# Tuning an antibody Fv against a DUF2158 protein

The target is a DUF2158 domain-containing protein from Chitinophagaceae: MANKFKAGDKVVLKTGSPLMTVKGHAESHTSNGNIAIIDRYECIWSDGKKAQQAVFVEDILKMVEAAK

The starting Fv, with heavy (H:) and light (L:) chains each numbered sequentially, is: VH: QVHLVQSGSELKKPGASVKVSCKASGYNYKYYAMKWVRQAPGQGLEWMGWIMAGIDERAYAQGFTGRFVFSLDTSVDTAFLEISSLKTEDTGIYYCATNGEFVTPEEVGLAFSLGVWGRGTLVTVSS VL: QSVLTQPPSASGTPGQSVNISCSGSSSNLGGRNVYWYQQLPGTAPKLLIYRNNERPSGVPDRFSGSKSDTSASLAISGLRSEDEADYYCATFDYSTGATLFGGGTKLTVL

Predicted complex (target, then binder):
Amino acid sequence: MANKFKAGDKVVLKTGSPLMTVKGHAESHTSNGNIAIIDRYECIWSDGKKAQQAVFVEDILKMVEAAK
Amino acid sequence: QVHLVQSGSELKKPGASVKVSCKASGYNYKYYAMKWVRQAPGQGLEWMGWIMAGIDERAYAQGFTGRFVFSLDTSVDTAFLEISSLKTEDTGIYYCATNGEFVTPEEVGLAFSLGVWGRGTLVTVSS
Amino acid sequence: QSVLTQPPSASGTPGQSVNISCSGSSSNLGGRNVYWYQQLPGTAPKLLIYRNNERPSGVPDRFSGSKSDTSASLAISGLRSEDEADYYCATFDYSTGATLFGGGTKLTVL
């Protein structure tokens, strides 16, 4: 399975957001304690003063500009 | 501070068309999504779908895939809802809304809410 | 549309507490966050609660939310006459970006 987003990609939430940069895939733990990479990405953005970051599921993200 | 300013009430006959506008002001996001919600008289809130301004994408809820068209004019930050071949059951208030603004990671959950609403546009369709 | 079920009405007297329920299934409420909207008479809806129990800025702490797997509840303590409104629960579908509304509850303050 190819990753939909990669580090450096410019993305937004399909609900609306500041322009964000993908930092990479996030890890998640299954209910039985195993580590799974589920379709989640760490994204960073600026609030005009400092960098902020959060994790978003793949399904809510839209590509604006792919990383070079 | 995000404000959504909607166009005024409309009185139409069946078979006509209507175009409702929703102008966003004070919005700092370059890429925002505008959501549309219908409320028939005396009824609850009904999800219609969304249009994503910065990438020209849109989605319609089931039941709104035909006569309902979302559009956007980025030069004036205005979203439009067009309803063609109007029916009396199209009577209702049409709201535009967008997600709650977030700044910090703790507030990100606002992105999945309808935090900012227009006042609604009443569309009345009668013979 | 949806099958998030709310009682059609609720009532209370000033100073009391009331709860407004929101019932669903594992498929439409289980594993999803719940949002609450207040609609005062003649006005647009307003976000009251997000992510089950979080309050946006400006919403007083007498409004609170809770959620189990197939149900959610909005609690209003210290009930005031200005709380007379319609209240809607909702969920959010990450895959489609869609909001699923409950049928609404008319709260009367006597």

All structures and binding effects here are computed predictions, not laboratory measurements.

## 1. H:p.Trp50Tyr, H:p.Glu57His and H:p.Phe102Ser

In the starting design, our first template, H:Trp50 rests against the target's Lys14 and H:Glu57 forms a salt bridge with its Lys62. H:Phe102 lies across target Leu13, Ser17, Pro18 and Trp45.

With these replacements, predicted binding appears diminished, so the template stays. The mutant has no reliable pose. Losing an acid beside a lysine or a ring on a hydrophobic patch could each be costly.

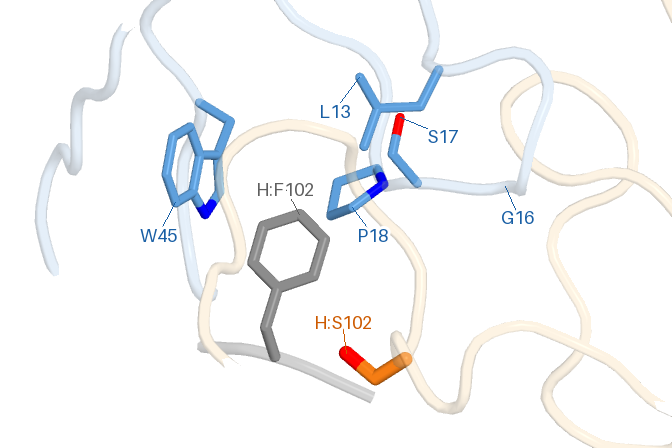
H:p.Phe102Ser is laid onto the template's pose near target Leu13, Pro18 and Trp45, with the old side chain gray, the new one orange and target residues blue. Here and below, any dashes link polar atoms that lie close in one sampled model; the description keeps to bonds found in a majority of the models.

## 2. H:p.Gly115Ala and L:p.Gly97Leu

H:Gly115 has no stable contact with the target, while L:Gly97 just grazes target Lys14.

It would seem that the pair leaves predicted affinity higher, and this becomes the template. H:Ala115 makes no lasting contact either, but L:Leu97 settles against Lys14. A lysine's long hydrocarbon stem suits a nonpolar neighbor, which may explain the gain, though contacts elsewhere also rearrange.

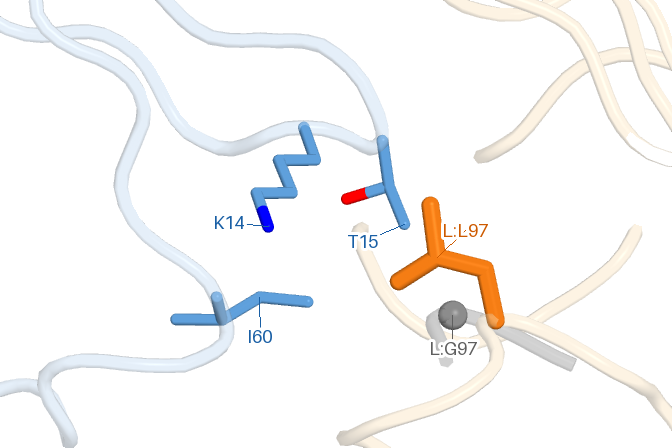
L:p.Gly97Leu is shown with target Lys14, Thr15 and Ile60.

## 3. H:p.Tyr29Trp, H:p.Ile55Val and L:p.Tyr94Phe

H:Tyr29 covers the target's Gly16, Ser17 and Pro18, and H:Ile55 leans on its Lys62. L:Tyr94 brushes target Asp59 and Ile60.

This mutant is expected to bind far less avidly than the template and is dropped. Its placement is too uncertain to read contacts from. The changes look conservative, but a larger ring, a shorter branch and a missing hydroxyl may together spoil the fit.

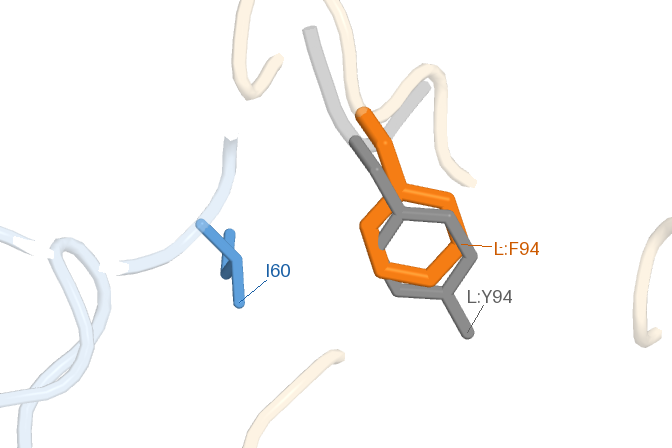
L:p.Tyr94Phe is laid onto the template's pose beside target Ile60.

## 4. H:p.Tyr29Leu, H:p.Ala111Gly and L:p.Leu97Asp

H:Tyr29 lies along the target's Gly16–Pro18 stretch, H:Ala111 hydrogen-bonds through its backbone to target Thr15, and L:Leu97 contacts target Lys14.

The prediction is that these replacements make the binder much worse, and none is kept. No dependable pose emerges. Aspartate might seem a natural partner for lysine, but it gives up leucine's nonpolar surface. The lost ring or a more flexible CDR-H3 could equally be responsible.

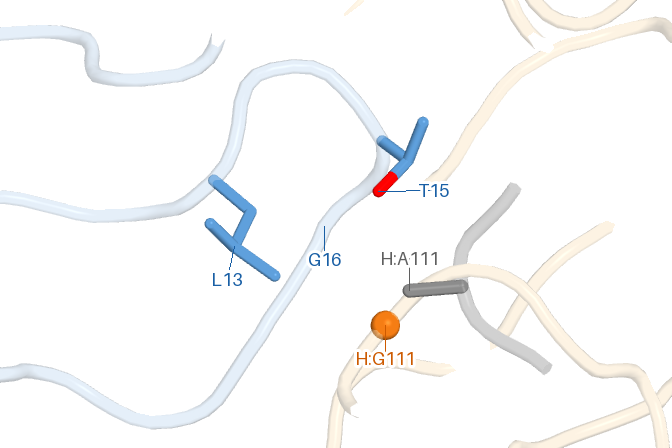
H:p.Ala111Gly is shown near target Leu13, Thr15 and Gly16.

## 5. L:p.Val34Ile

L:Val34, in CDR-L1, makes no persistent contact with the target.

With isoleucine here, modelled binding appears diminished, so valine stays. L:Ile34 does not engage the target either, yet the pose moves. CDR-H2 gains contacts with target Lys14 and Thr15, while H:Tyr29 loses its hold on Gly16–Pro18. The extra bulk probably acts indirectly, by nudging the binder's loops.

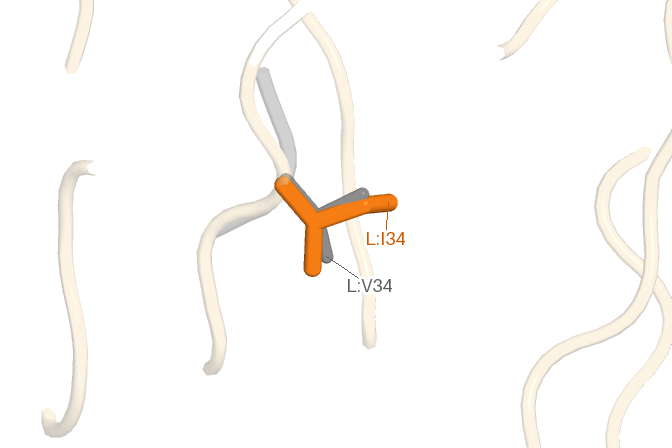
L:p.Val34Ile is shown with the old binder laid onto the new pose and no target residue close enough to draw.

## 6. H:p.Tyr31Arg and H:p.Ala111Gln

H:Tyr31 sits against the target's Val12 and Val64, and H:Ala111 makes its backbone hydrogen bond to target Thr15.

These replacements would seem to leave predicted affinity far lower, and the template stands. The model finds no convincing arrangement. A charged arginine is plausibly a poor match for two valines, though the glutamine's share cannot be separated.

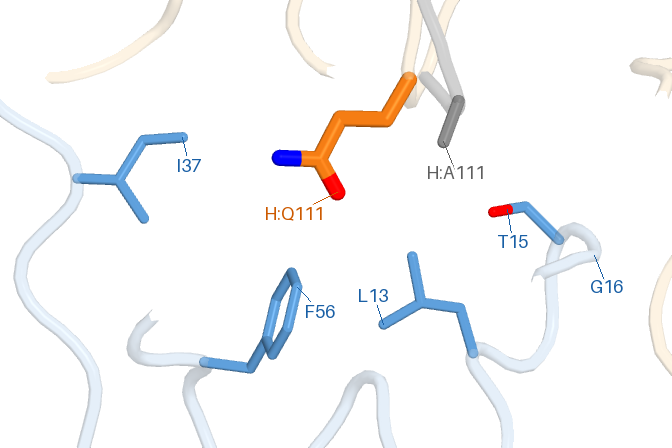
H:p.Ala111Gln is laid onto the template's pose near target Leu13, Thr15 and Phe56.

## 7. H:p.Tyr32Phe and H:p.Asn99Tyr

H:Tyr32 skims the target's Thr15 and Gly16, while H:Asn99 sits against that same threonine.

The mutant is predicted to bind less avidly than the template and is set aside. H:Phe32 has no consistent contact, and H:Tyr99 only grazes Thr15 and Gly16. The pose shifts, pulling H:Tyr29 off target Ser17 and Pro18. A ring may be too large for position 99, so close to the target's loop.

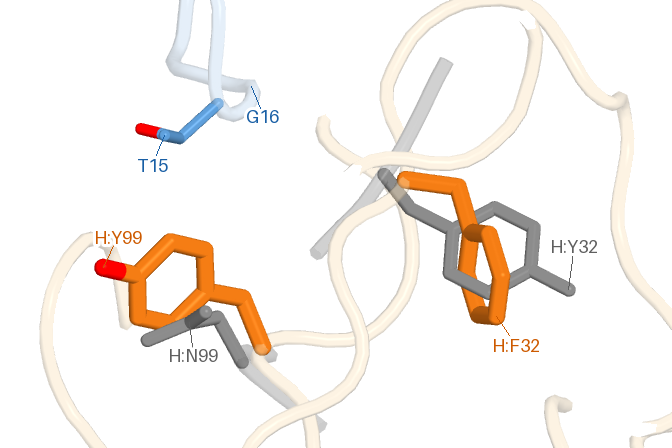
H:p.Asn99Tyr and H:p.Tyr32Phe are shown near target Thr15 and Gly16, with the old binder laid onto the new pose.

## 8. H:p.Thr104Ser and H:p.Gly109Glu

Within CDR-H3, H:Thr104 lightly touches the target's Trp45 and Gln52, and H:Gly109 has no regular partner on the target.

By prediction, these replacements make the binder better, and both enter the template. H:Ser104 keeps the same faint contacts and H:Glu109 adds none, so the contacts do not explain the gain.

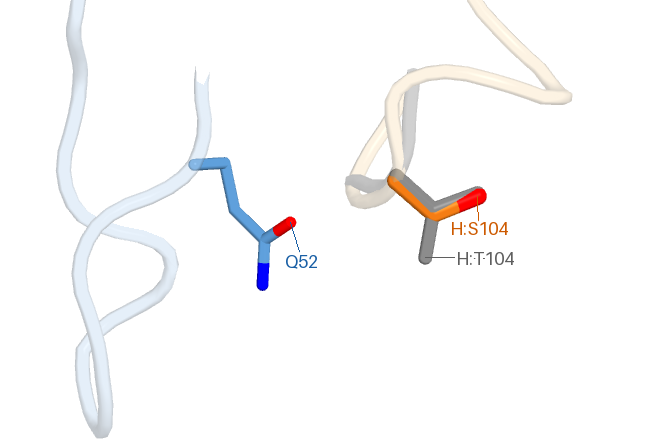
H:p.Thr104Ser is shown beside target Gln52.

## 9. H:p.Met52Asn

H:Met52, in CDR-H2, rests against the target's Lys14.

In the presence of asparagine, predicted binding appears enhanced, giving a new template. H:Asn52 hydrogen-bonds to the backbone of Lys14. That lysine also gains a contact with H:Ile55 and a salt bridge with H:Glu57. The shorter amide probably satisfies a backbone polar group while letting its neighbors reach the lysine's side chain.

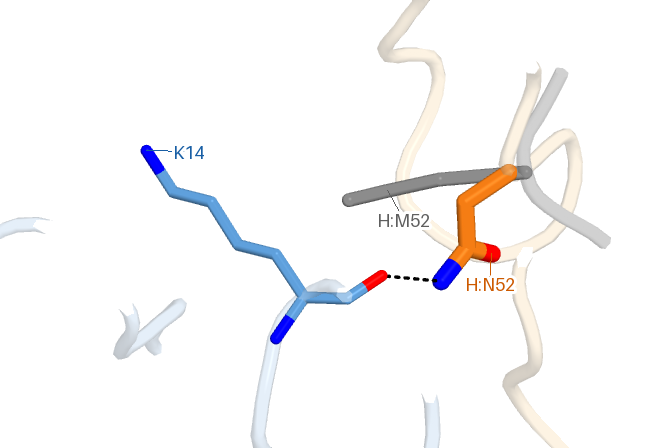
H:p.Met52Asn is shown with target Lys14.

## 10. H:p.Tyr32Leu, H:p.Val103His and L:p.Leu97Ile

H:Tyr32 is marginally in touch with target Thr15 and Gly16. H:Val103 makes a backbone hydrogen bond to the target's Trp45 and contacts its Asp47. L:Leu97 now lies against target Lys14 and Ile60.

It would seem that computed affinity ends up higher, and all three are carried forward. H:Leu32 has no lasting contact, H:His103 only brushes the target, and L:Ile97 keeps leucine's partners. H:Lys35 gains a hydrogen bond to the backbone of target Thr15, though H:Ala33 loses its bond to that residue and H:Glu57 its salt bridge to Lys14. With such mixed changes, no single cause stands out.

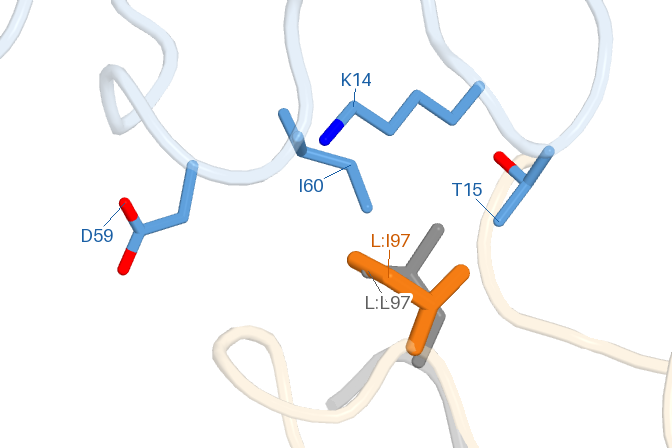
L:p.Leu97Ile is shown among target Lys14, Thr15, Asp59 and Ile60.

## 11. H:p.Tyr27Arg, H:p.Ile55Ser and H:p.Phe102Val

H:Tyr27 grazes target Gly16 and Ser17, and H:Ile55 touches target Lys14 and Lys62. H:Phe102 spans the target's Leu13, Ser17, Pro18, Trp45 and Phe56.

This mutant should, by prediction, bind far less avidly than the template, so it is discarded. H:Arg27 finds no stable partner, H:Ser55 keeps only Lys62, and H:Val102 keeps only Trp45. The smaller side chains likely leave too much nonpolar surface uncovered, despite a new hydrogen bond from H:His103 to target Asp47.

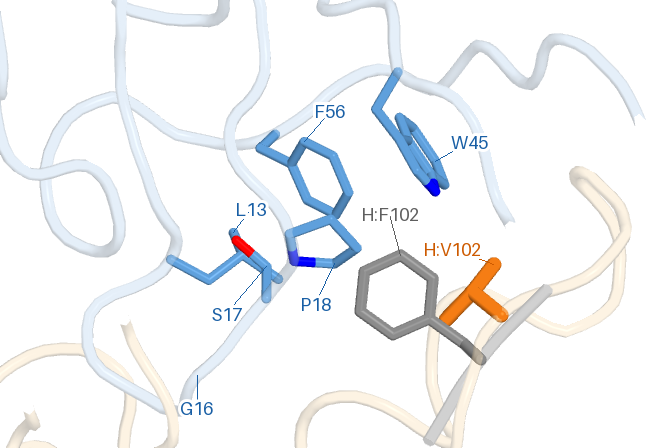
H:p.Phe102Val is shown with target Leu13, Pro18, Trp45 and Phe56.

## 12. H:p.Ala111Arg, H:p.Phe112Val and L:p.Tyr94Val

H:Ala111 bonds through its backbone to target Thr15. H:Phe112 nestles against the target's Leu13, Phe56 and Ile60, and L:Tyr94 meets its Val57.

These replacements are predicted to make the binder worse, and the template is unchanged. H:Arg111 keeps the backbone bond and reaches Leu13, Trp45 and Phe56, while L:Val94 adds Asp59 and Ile60. H:Val112, however, only skims Thr15 and Ile60. The new contacts may not repay trading a ring for a charge on this hydrophobic patch.

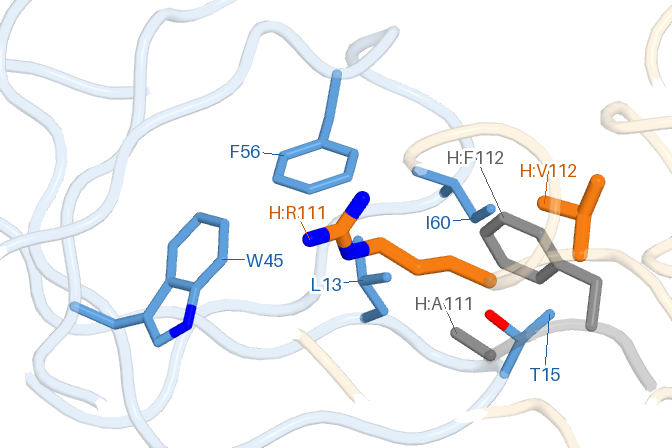
H:p.Ala111Arg and H:p.Phe112Val are shown with target Leu13, Thr15, Trp45, Phe56 and Ile60.

## 13. H:p.His103Lys

H:His103 makes glancing contact with the target's Trp45, Asp47 and Gln52.

With lysine in its place, predicted binding appears essentially unaffected, and histidine stays. H:Lys103 contacts Asp47 and makes a backbone hydrogen bond to Trp45, as valine once did. No salt bridge appears, and the position seems fairly tolerant.

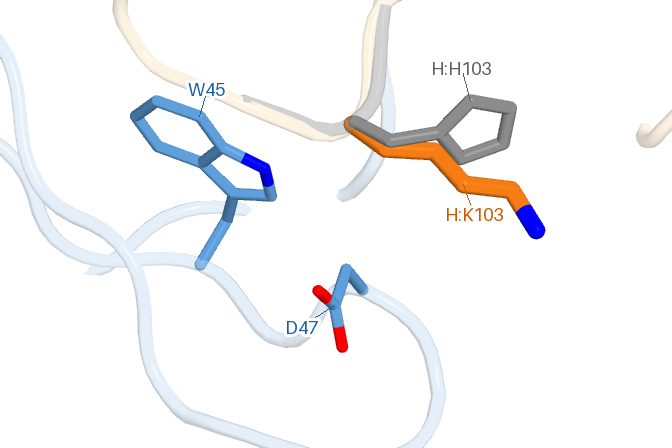
H:p.His103Lys is shown beside target Trp45 and Asp47.

## 14. H:p.Tyr29Ile and H:p.Val108Trp

H:Tyr29 covers target Gly16–Pro18, and H:Val108 sits against the target's Trp45 and Phe56.

The pair would seem to leave modelled affinity lower and is not adopted. H:Ile29 loses steady contact, H:Trp108 trades Trp45 for target Ala54, and H:Asn99 loses its hydrogen bond to target Thr15. Tyrosine's particular shape may suit the loop, since tryptophan and leucine also featured in mutants predicted to be weaker, though never alone.

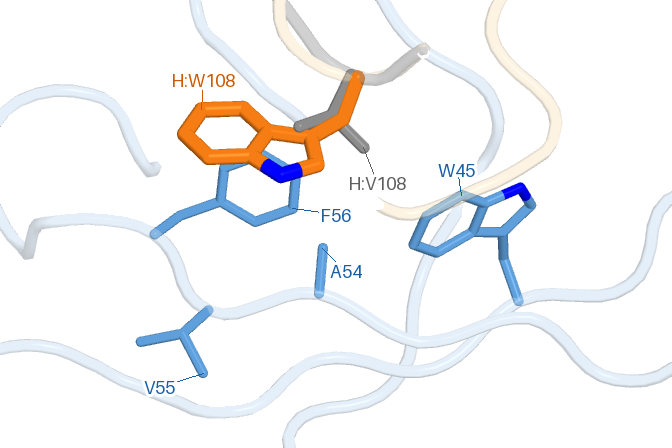
H:p.Val108Trp is shown near target Trp45, Ala54 and Phe56.

## 15. H:p.Asn99Asp and H:p.Phe102Tyr

H:Asn99 hydrogen-bonds to the backbone of target Thr15 and Gly16. H:Phe102 fills the target patch running from Leu13 and Pro18 to Trp45 and Phe56.

The mutant is expected to bind less avidly than the template, which is retained. H:Asp99 merely grazes the loop, and H:Tyr102 holds only Trp45. Aspartate lacks asparagine's hydrogen-bond donor, and tyrosine's hydroxyl may not fit the nonpolar patch, so either could contribute.

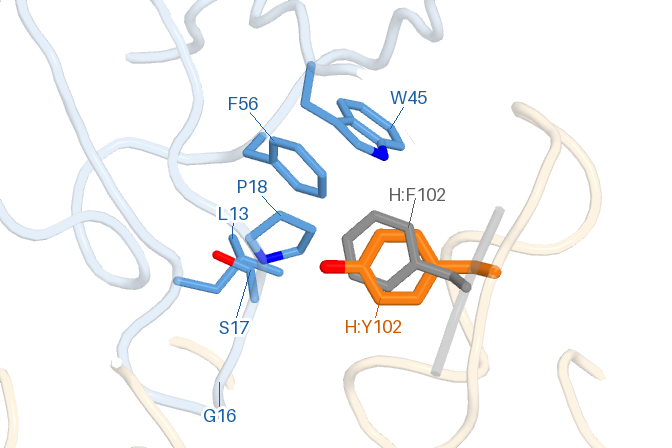
H:p.Phe102Tyr is shown with target Leu13, Pro18, Trp45 and Phe56.

## The resulting design

The best design is mutant 10, predicted to bind far better than the start, with a confidently modelled interface. It carries H:p.Tyr32Leu, H:p.Met52Asn, H:p.Val103His, H:p.Thr104Ser, H:p.Gly109Glu, H:p.Gly115Ala and L:p.Gly97Ile.

Its sequence is: VH: QVHLVQSGSELKKPGASVKVSCKASGYNYKYLAMKWVRQAPGQGLEWMGWINAGIDERAYAQGFTGRFVFSLDTSVDTAFLEISSLKTEDTGIYYCATNGEFHSPEEVELAFSLAVWGRGTLVTVSS VL: QSVLTQPPSASGTPGQSVNISCSGSSSNLGGRNVYWYQQLPGTAPKLLIYRNNERPSGVPDRFSGSKSDTSASLAISGLRSEDEADYYCATFDYSTIATLFGGGTKLTVL

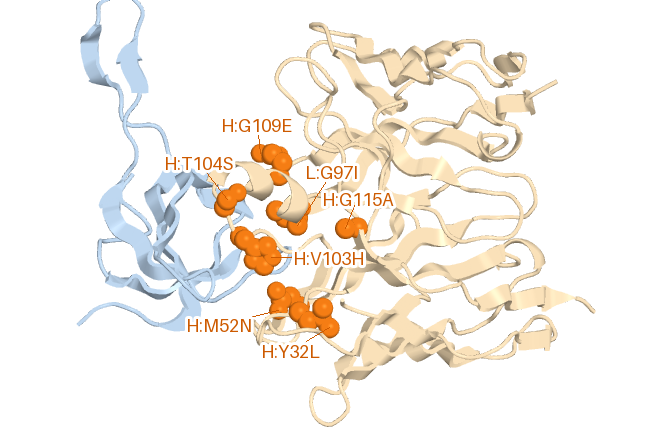
The whole final complex is shown with the target pale blue, the binder pale orange and side chains that differ from the start as orange spheres.

## What this target wants

The predictions favor hydrogen bonds to the backbone of the target's Lys14–Gly16 loop, supplied by H:Asn52, H:Asn99, H:Lys35 and the main chain of H:Ala111. Asparagine at H:52 has the clearest support, as a gain from a lone replacement.

Around that loop, they favor nonpolar cover. H:Phe102, H:Val108 and H:Phe112 share the patch formed by target Leu13, Trp45 and Phe56, while H:Tyr29 covers Gly16–Pro18 and H:Tyr31 meets Val12 and Val64. Target Lys14 suits hydrophobic neighbors such as H:Trp50, H:Ile55 and L:Ile97, and Lys62 pairs with the acidic H:Glu57. L:Phe92 and L:Tyr94 add aromatic contacts at target Ile60 and Val57, respectively.

The predictions argue against shrinking the contacting rings, adding polar groups to the hydrophobic patches, or replacing H:Asn99 or H:Ala111, although that evidence comes from combined replacements. They also disfavor isoleucine at L:34, even though it sits away from the target. H:103 looks the most forgiving place for variation.